# Reshaping a nanobody against a rubrerythrin domain

The target is a rubrerythrin diiron-binding domain-containing protein from an unclassified Candidatus Omnitrophota: MNILDHAMQIEKEGEQIYREFATASPSEELSTVFNWLADAELRHFELFRSMKDQQFPALEESPLLENVVNVFQKIKENKDHNSFKSNKGDVYKRALSIEEKMAAFYNEKAEESDDANKKEIFKKIALEEKRHQHIIENIINLVNNPEIWIKEGKFREILDFYPL

The starting binder is a 122-residue nanobody: QVQLQESGGGLVQAGGSLRLSCAASGRIYIVFYMGWFRQAPGKEREFVAAVEGFMGDTYNADSVKGRFTISRDNAKNTVSLQMNSLKPEDTAVYYCAADLRDSIEEEDFDYWGQGTQVTVSS

Structure prediction before any mutation:
Amino acid sequence: MNILDHAMQIEKEGEQIYREFATASPSEELSTVFNWLADAELRHFELFRSMKDQQFPALEESPLLENVVNVFQKIKENKDHNSFKSNKGDVYKRALSIEEKMAAFYNEKAEESDDANKKEIFKKIALEEKRHQHIIENIINLVNNPEIWIKEGKFREILDFYPL
Amino acid sequence: QVQLQESGGGLVQAGGSLRLSCAASGRIYIVFYMGWFRQAPGKEREFVAAVEGFMGDTYNADSVKGRFTISRDNAKNTVSLQMNSLKPEDTAVYYCAADLRDSIEEEDFDYWGQGTQVTVSS
């Protein structure tokens, strides 16, 4: 299987897994975040499909991190920690593992690529997958320790991984 | 939460081939690994092969390397074990298992099928 077909398969499976997490989510806020993560994976799928057709569209900056931070801020301001009290973050460890594996895969393929355009795209997508990792880590912290999460409010640190 | 059902076991002559299948249902999106273990009469259960549920990396015990191939079909939520060049010492009950802890150690597999008998005659 060539690398673009493999990347498309990985991204499609990632999208589908995030749709499952969204459906199983304990809250509309987390469901929205998981659907945005799914949409991001679908966008990567479409980018790789375009590259198979020798088209190299720019990977436009997504408002994902800013949108997620706004949702997290709303959760903190509502102080509704009881909505998350019965959840276990362990179920989200699968999502974290998926993001770690995708970032590693794309970094590896960037290092192996002699084509400067493909190398740059793989690096940018690997960075986006790392941003997804930080979102998932924040969700795990929220569901495991919602009272501490609401009190400390450190979720804004995910913006530090934005290349602005 | 995850249910596993094996199929494909049976009697086969040494040197022959057999394909086991494991159908998974339930909360499959949280599974890290699916794999196969086997237990011969009077012996401890041992690892045979596993596949990582997302990237598809496979792991094989040394005793079956080159002869057994594990594969997955995420569209059908199935994992298969293709067993070639079978030997009498491969005779065992084969168990499908699912792991929720990013590890292929036997104690980390949380869900198990009922097992399917494979018998290799000499």
């Amino acid at each position: 299987m060539n690398i673009l077909d493999h990347a498309m398969q990985i991204e499609k499976e990632g999208e589908q897994i995030y749709r499952e997490f969204a459906t199983a989510s304990p809250s509309e806020e987390l469901s929205t975040v998981f659907n945005w993560l799914a949409d991001a994976e679908l966008r990567h799928f479409e980018l790789f499909r375009s590259m198979k057709d020798q088209q190299f569209p720019a990977l436009e900056e997504s408002p994902l991190l800013e949108n997620v931070v706004n949702v997290f801020q709303k959760i903190k301001e509502n102080k509704d920690h009881n909505s998350f009290k019965s959840n276990k973050g362990d179920v989200y460890k699968r999502a974290l593992s998926i993001e770690e594996k995708m970032a590693a895969f794309y970094n590896e393929k960037a290092e192996e690529s002699d084509d400067a355009n493909k190398k740059e795209i793989f690096k940018k997508i690997a960075l986006e997958e790392k941003r997804h990792q930080h979102i998932i880590e924040n969700i795990i912290n929220l569901v495991n320790n919602p009272e501490i999460w609401i009190k400390e409010g450190k979720f804004r640190e995910i913006l530090d991984f934005y290349p602005l | 939460q995850v249910q596993l059902q094996e199929s494909g076991g049976g009697l086969v002559q040494a040197g022959g081939s057999l394909r086991l299948s494991c159908a998974a249902s339930g909360r499959i999106y949280i599974v890290f690994y699916m794999g196969w273990f086997r237990q011969a009469p009077g012996k401890e259960r041992e690892f045979v092969a596993a596949v990582e549920g997302f990237m598809g990396d496979t792991y094989n015990a040394d005793s079956v390397k080159g002869r057994f191939t594990i594969s997955r079909d995420n569209a059908k939520n199935t994992v298969s074990l293709q067993m070639n060049s079978l030997k009498p010492e491969d005779t065992a009950v084969y168990y499908c298992a699912a792991d929720l802890r990013d590890s292929i150690e036997e104690e980390d597999f949380d869900y198990w099928g009922q097992g399917t008998q494979v018998t290799v005659s000499s």

Residues are numbered sequentially along each chain, without an antibody numbering scheme. All structures are predicted, and every binding outcome is computed from them rather than measured.

The site lies on the target's helices. The binder's CDR1 sets Tyr29 against target Glu20 and Phe21, while Val31 and Phe32 meet target Arg94. From CDR2, Phe54 and Met55 cover a largely hydrophobic patch that includes target Ile10, Ile98 and Phe105. Binder Glu52 and Asp102 form salt bridges with target Arg94 and Lys101, respectively.

Each variant is compared with the incumbent, the best design so far.

## G53E/F54M

The binder bearing G53E/F54M is predicted to stick far worse than the starting design. In CDR2, Gly53 grazed target Arg94 and Phe54 lay across target Ile10, Glu13, Ile17, Ile98 and Met102. The variant finds no reliable pose. Either the new charge or the loss of the ring could be responsible.

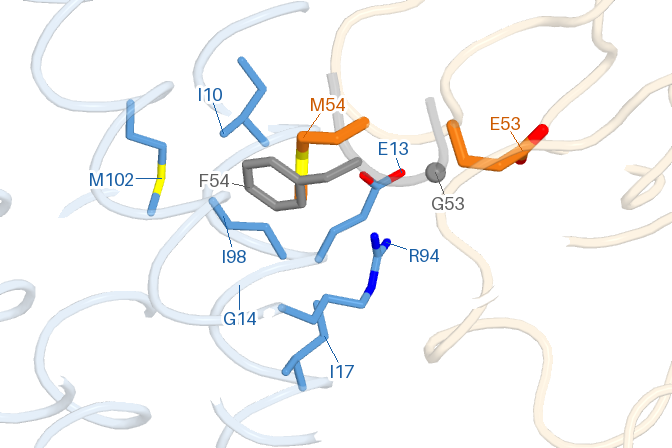
G53E/F54M near target Ile10, Arg94 and Ile98, with old side chains gray, new ones orange and target residues blue. Only one of the repeated predictions is pictured each time, with dashes for its possible hydrogen bonds; the text goes by what most predictions agree on, which may be fewer bonds.

## I28T/G53I

With I28T/G53I, the binder may well bind more avidly, according to the model. Position 28 in CDR1 makes no stable contact either way, and Ile53 only brushes target Arg94, as glycine did. The gains lie elsewhere: binder Arg27 pairs with target Asp90, and binder Ile30 settles against Asp90 and Val91. The loops may sit differently, though neither substitution can be credited alone. Both carry forward.

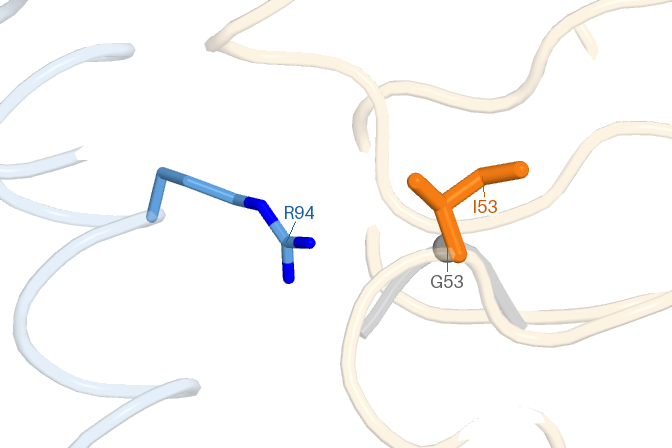
G53I beside target Arg94.

## Y29K/R101K

Next comes Y29K/R101K, and predicted affinity is far worse. Binder Tyr29 rested on target Glu20, Phe21 and Ala24, while Arg101 in CDR3 just reached target Lys93. No dependable pose remains. Losing the aromatic ring is the likelier cause, since lysine is a poor partner for Phe21.

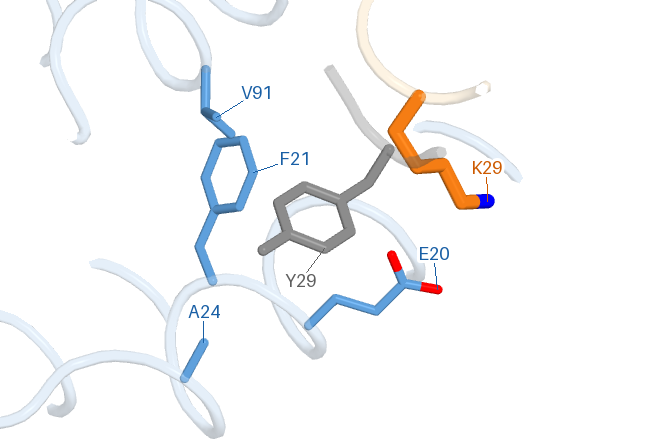
Y29K with target Glu20, Phe21, Ala24 and Val91.

## Y29L/I53M

Built from the incumbent, Y29L/I53M is predicted to be much the weaker binder. The model cannot place it with confidence. Leucine keeps position 29 hydrophobic but may lack the reach and flat face that tyrosine offered target Glu20, Phe21 and Ala24. Exchanging Ile53, at the fringe of target Arg94, could also contribute.

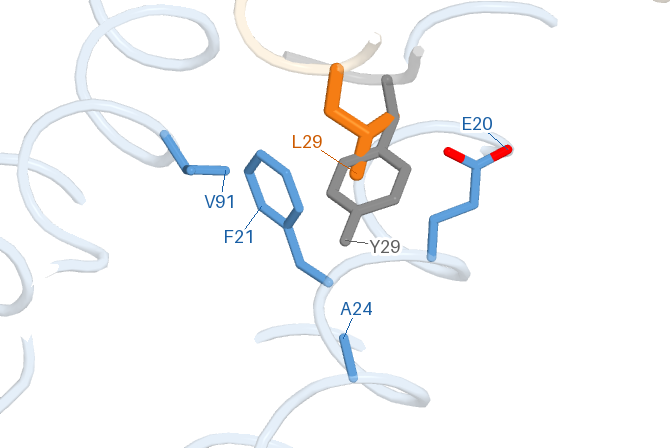
Y29L with target Glu20, Phe21, Ala24 and Val91.

## L100Q

The model says L100Q weakens the interface. Leu100 in CDR3 only skimmed target Lys93, and glutamine holds no consistent contact. Binder Arg27 and Ile30 also lose target Asp90, and binder Phe32 leaves Lys93. The leucine may help support CDR1 in a way that a polar side chain cannot.

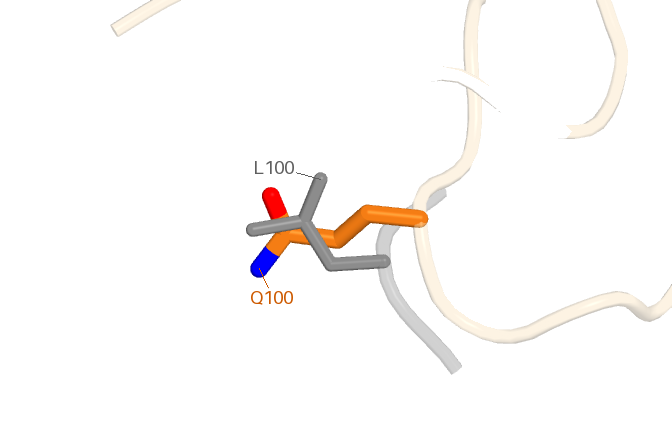
L100Q, with no target residue close enough to draw.

## F32W

With F32W introduced, predicted affinity falls. Binder Phe32 lay against target Lys93, Arg94 and Ser97, and tryptophan keeps only the last two. Binder Glu52 loses a salt bridge to target Lys101, and binder Asp102 a hydrogen bond to Ser97. The wide double ring may crowd these polar neighbours.

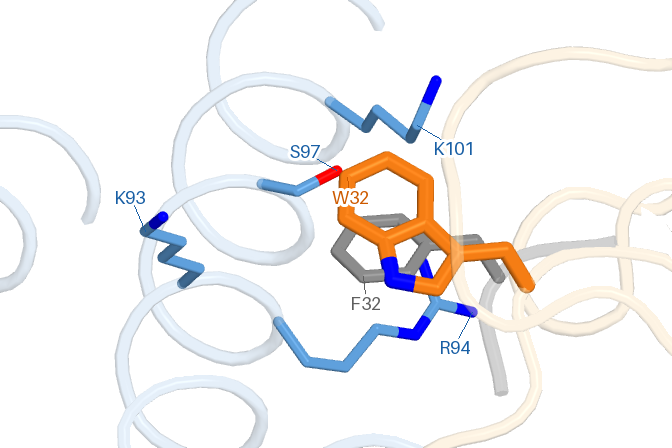
F32W among target Lys93, Arg94, Ser97 and Lys101.

## F54P

The binder bearing F54P is expected to stick far worse than the incumbent. Proline retains target Ile10, Glu13 and Ile98 but gives up Gly14, Ile17 and Met102. New contacts appear, including a salt bridge from binder Arg72 to Glu13, while binder Arg27 and Ile30 lose their hold around target Asp90 and Val91. Proline's constrained backbone may reshape CDR2 and pull CDR1 out of place.

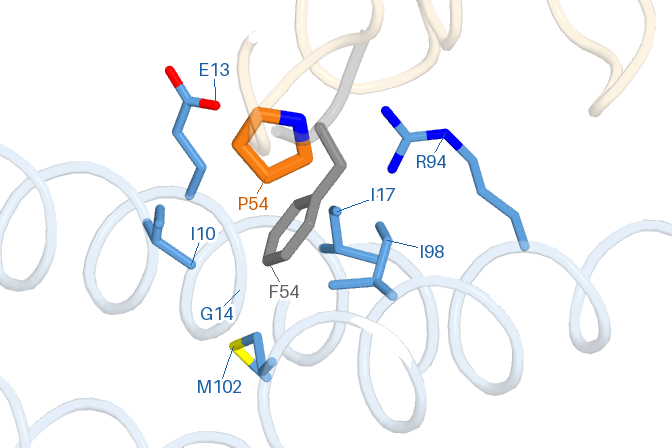
F54P at the patch around target Ile10, Ile17, Ile98 and Met102.

## F32T/R101L

With F32T/R101L, the binder may well bind far less avidly, the prediction suggests. Where Phe32 packed against target Lys93, Arg94 and Ser97, threonine merely grazes Arg94 and Lys101. Leu101 drops the binder arginine's faint contact with Lys93, and binder Arg27 and Ile30 again lose target Asp90. Threonine is probably too small, although its effect is not isolated.

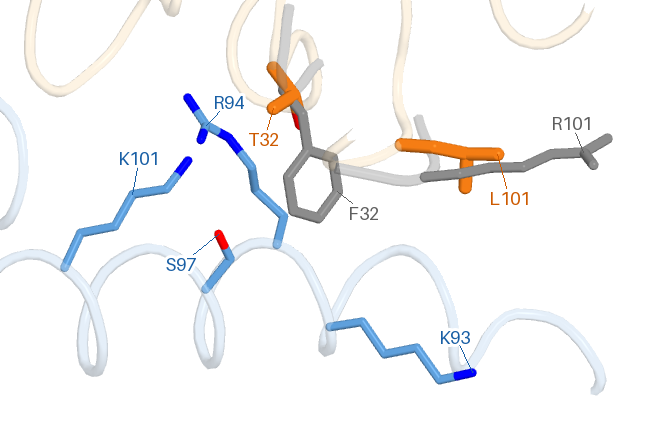
F32T/R101L near target Lys93, Arg94, Ser97 and Lys101.

## F54L

Next comes F54L, and predicted affinity improves. Leucine keeps target Ile10, Glu13, Ile98 and Met102, releases Gly14 and Ile17, and adds Lys101. Binder Arg72 gains a salt bridge with Glu13, while binder Glu52 loses its bridge to target Arg94 and binder Asn74 stops packing on Glu13. A compact, branched side chain may fit this patch more comfortably than a ring, without proline's backbone constraint. This becomes the incumbent.

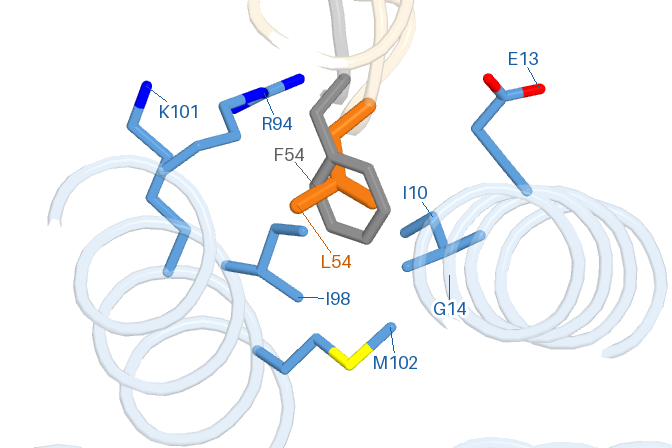
F54L with target Ile10, Glu13, Ile98, Lys101 and Met102.

## F32Y/E52D

Built from that incumbent, F32Y/E52D is predicted to be the stronger binder. Tyr32 preserves the ring's packing on target Arg94 and Ser97 and adds a hydrogen bond to the Arg94 backbone. The shorter Asp52 no longer packs against target Lys101 but keeps the salt bridge. Binder Asn74 now packs against target Glu13 and hydrogen-bonds to it. Tyrosine's hydroxyl is a plausible source of the gain, but the substitutions are only tested together, and both carry forward.

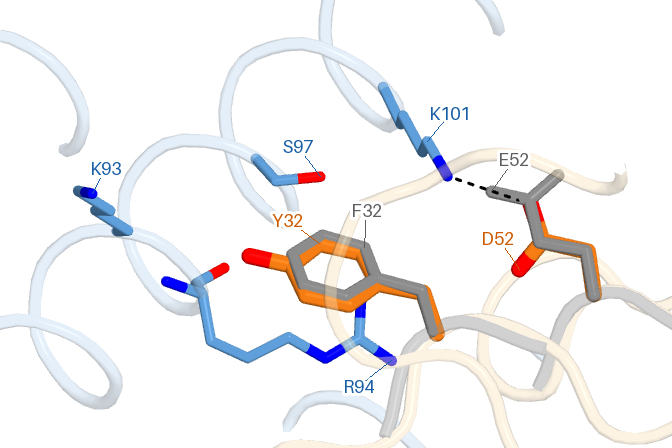
F32Y/E52D with target Arg94, Ser97 and Lys101.

## Y29I/V31Q

The model says Y29I/V31Q greatly weakens the interface. Binder Tyr29 covered target Glu20 and Phe21, and Val31 made a backbone hydrogen bond to target Arg94. The variant has no trustworthy pose. That fits a need for a ring at position 29, though a polar side chain at 31 could also be at fault.

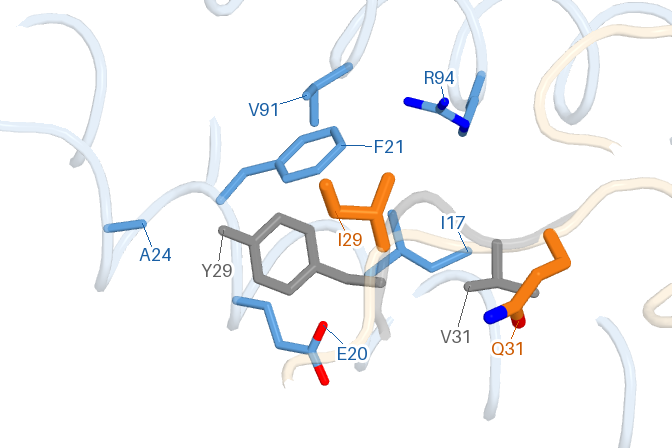
Y29I/V31Q near target Glu20, Phe21, Val91 and Arg94.

## I30S/D57S

With I30S/D57S introduced, predicted affinity falls steeply. Binder Ile30 packed against target Asp90 and Val91, whereas serine scarcely reaches Asp90. In CDR2, Ser57 loses the aspartate's glancing contact with target His6. The missing hydrophobic contact with Val91 looks like the greater cost.

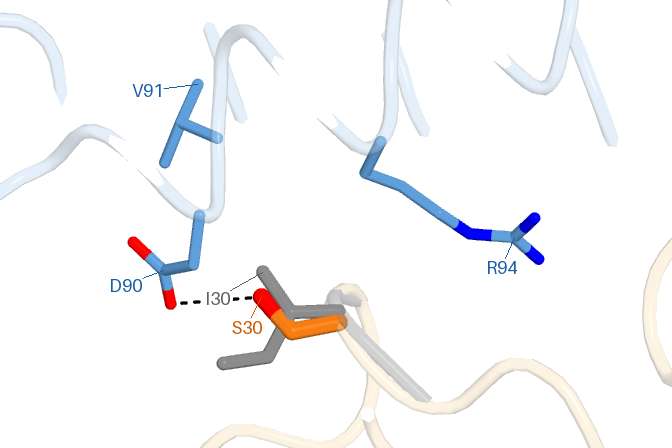
I30S beside target Asp90, Val91 and Arg94.

## V31D

The binder bearing V31D is predicted to stick far worse than the incumbent. Valine's hydrogen bond to target Arg94 came from its backbone, which aspartate shares, yet no convincing pose survives. The side chain evidently matters too. Even near an arginine, a carboxylate may be costly to bury or may disturb CDR1.

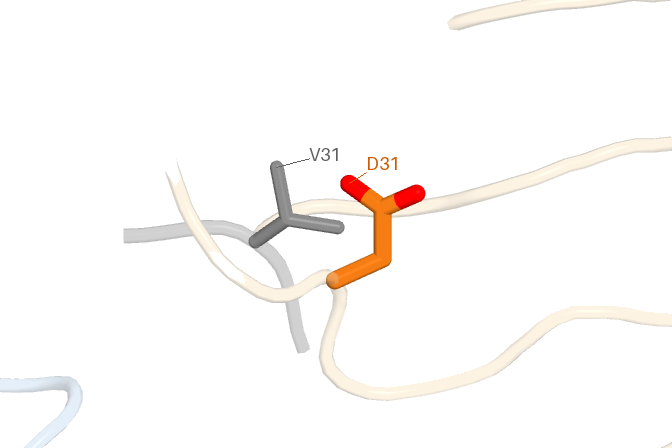
V31D, with no target residue close enough to draw.

## V31I/L54F

With V31I/L54F, the binder may well bind less avidly, according to the model. Ile31 keeps the backbone bond to target Arg94. Leu54 now rests on target Ile10, Glu13 and Ile98, and phenylalanine adds Gly14, Ile17 and Met102. The broader contact does not explain the decline, but the result agrees with the earlier preference for leucine. Ile31's own effect is unresolved.

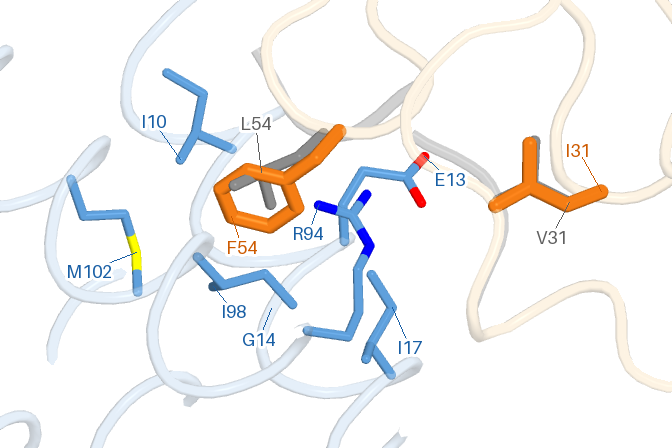
V31I/L54F near target Ile10, Ile17, Arg94 and Ile98.

## I53G/D57E

Next comes I53G/D57E, and predicted affinity is far worse. Binder Ile53 lightly touched target Glu13 and Arg94, and Asp57 lightly touched target His6. Such marginal contacts do not explain why the pose becomes uncertain. Glycine may loosen CDR2, although the starting design docks with it, and the longer Glu57 may share the blame.

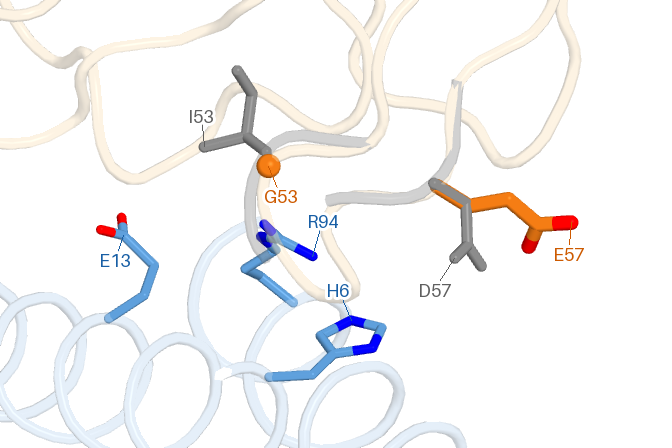
I53G/D57E laid onto the incumbent's pose, with target His6, Glu13 and Arg94.

## T28I/L54F

Built from the incumbent, T28I/L54F is predicted to be much the weaker binder. Thr28 brushed target Glu20, whereas isoleucine makes no lasting contact. Phe54 again spreads onto target Gly14, Ile17 and Met102, and binder Arg27 moves away from the like-charged target Lys88. These contacts do not account for the drop, though both substitutions undo parts of earlier predicted gains.

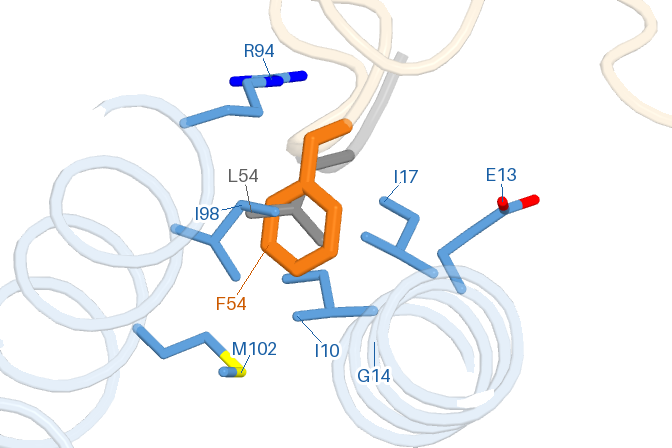
L54F with target Ile10, Gly14, Ile17, Ile98 and Met102.

## What this target wants from a binder

The best design carries I28T/F32Y/E52D/G53I/F54L. It has a confidently modelled interface and is predicted to bind far better than the starting nanobody.

Its sequence is: QVQLQESGGGLVQAGGSLRLSCAASGRTYIVYYMGWFRQAPGKEREFVAAVDILMGDTYNADSVKGRFTISRDNAKNTVSLQMNSLKPEDTAVYYCAADLRDSIEEEDFDYWGQGTQVTVSS

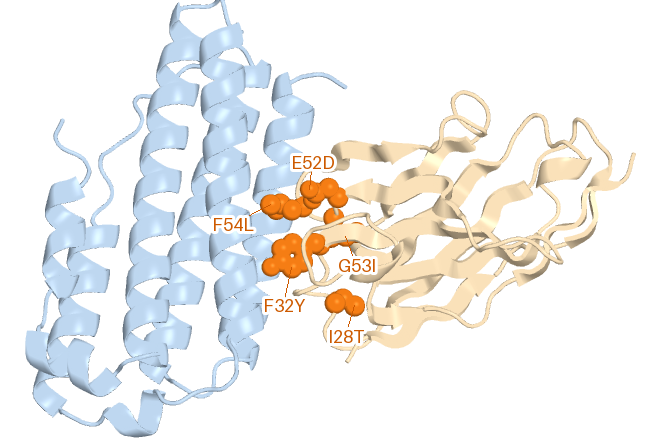
The final complex, with the target pale blue, the binder pale orange and side chains that differ from the start as orange spheres.

In CDR1, the predictions favor Tyr29 against target Glu20 and Phe21, hydrophobic Ile30 against Val91, and a small nonpolar Val31 whose backbone bonds to Arg94. Position 32 suits a single aromatic ring, with tyrosine also bonding to the Arg94 backbone. Binder Arg27 pairs with target Asp90, despite lying near Lys88.

In CDR2, they favor leucine at 54 on target Ile10 and Ile98, beside Met55 on Ile10 and Phe105. The binder's acidic Asp52 and Asp102 hold target Lys101, and framework Asn74 hydrogen-bonds to target Glu13. Binder Thr28, Ile53 and Leu100 seem worth keeping despite little direct contact.

The predictions argue against Asp31, Trp32, Pro54 and Gln100 in the binder, each tested alone. With less certainty, because the evidence comes from paired substitutions, they also disfavor removing the ring at 29 or shrinking the side chains at 30 and 32.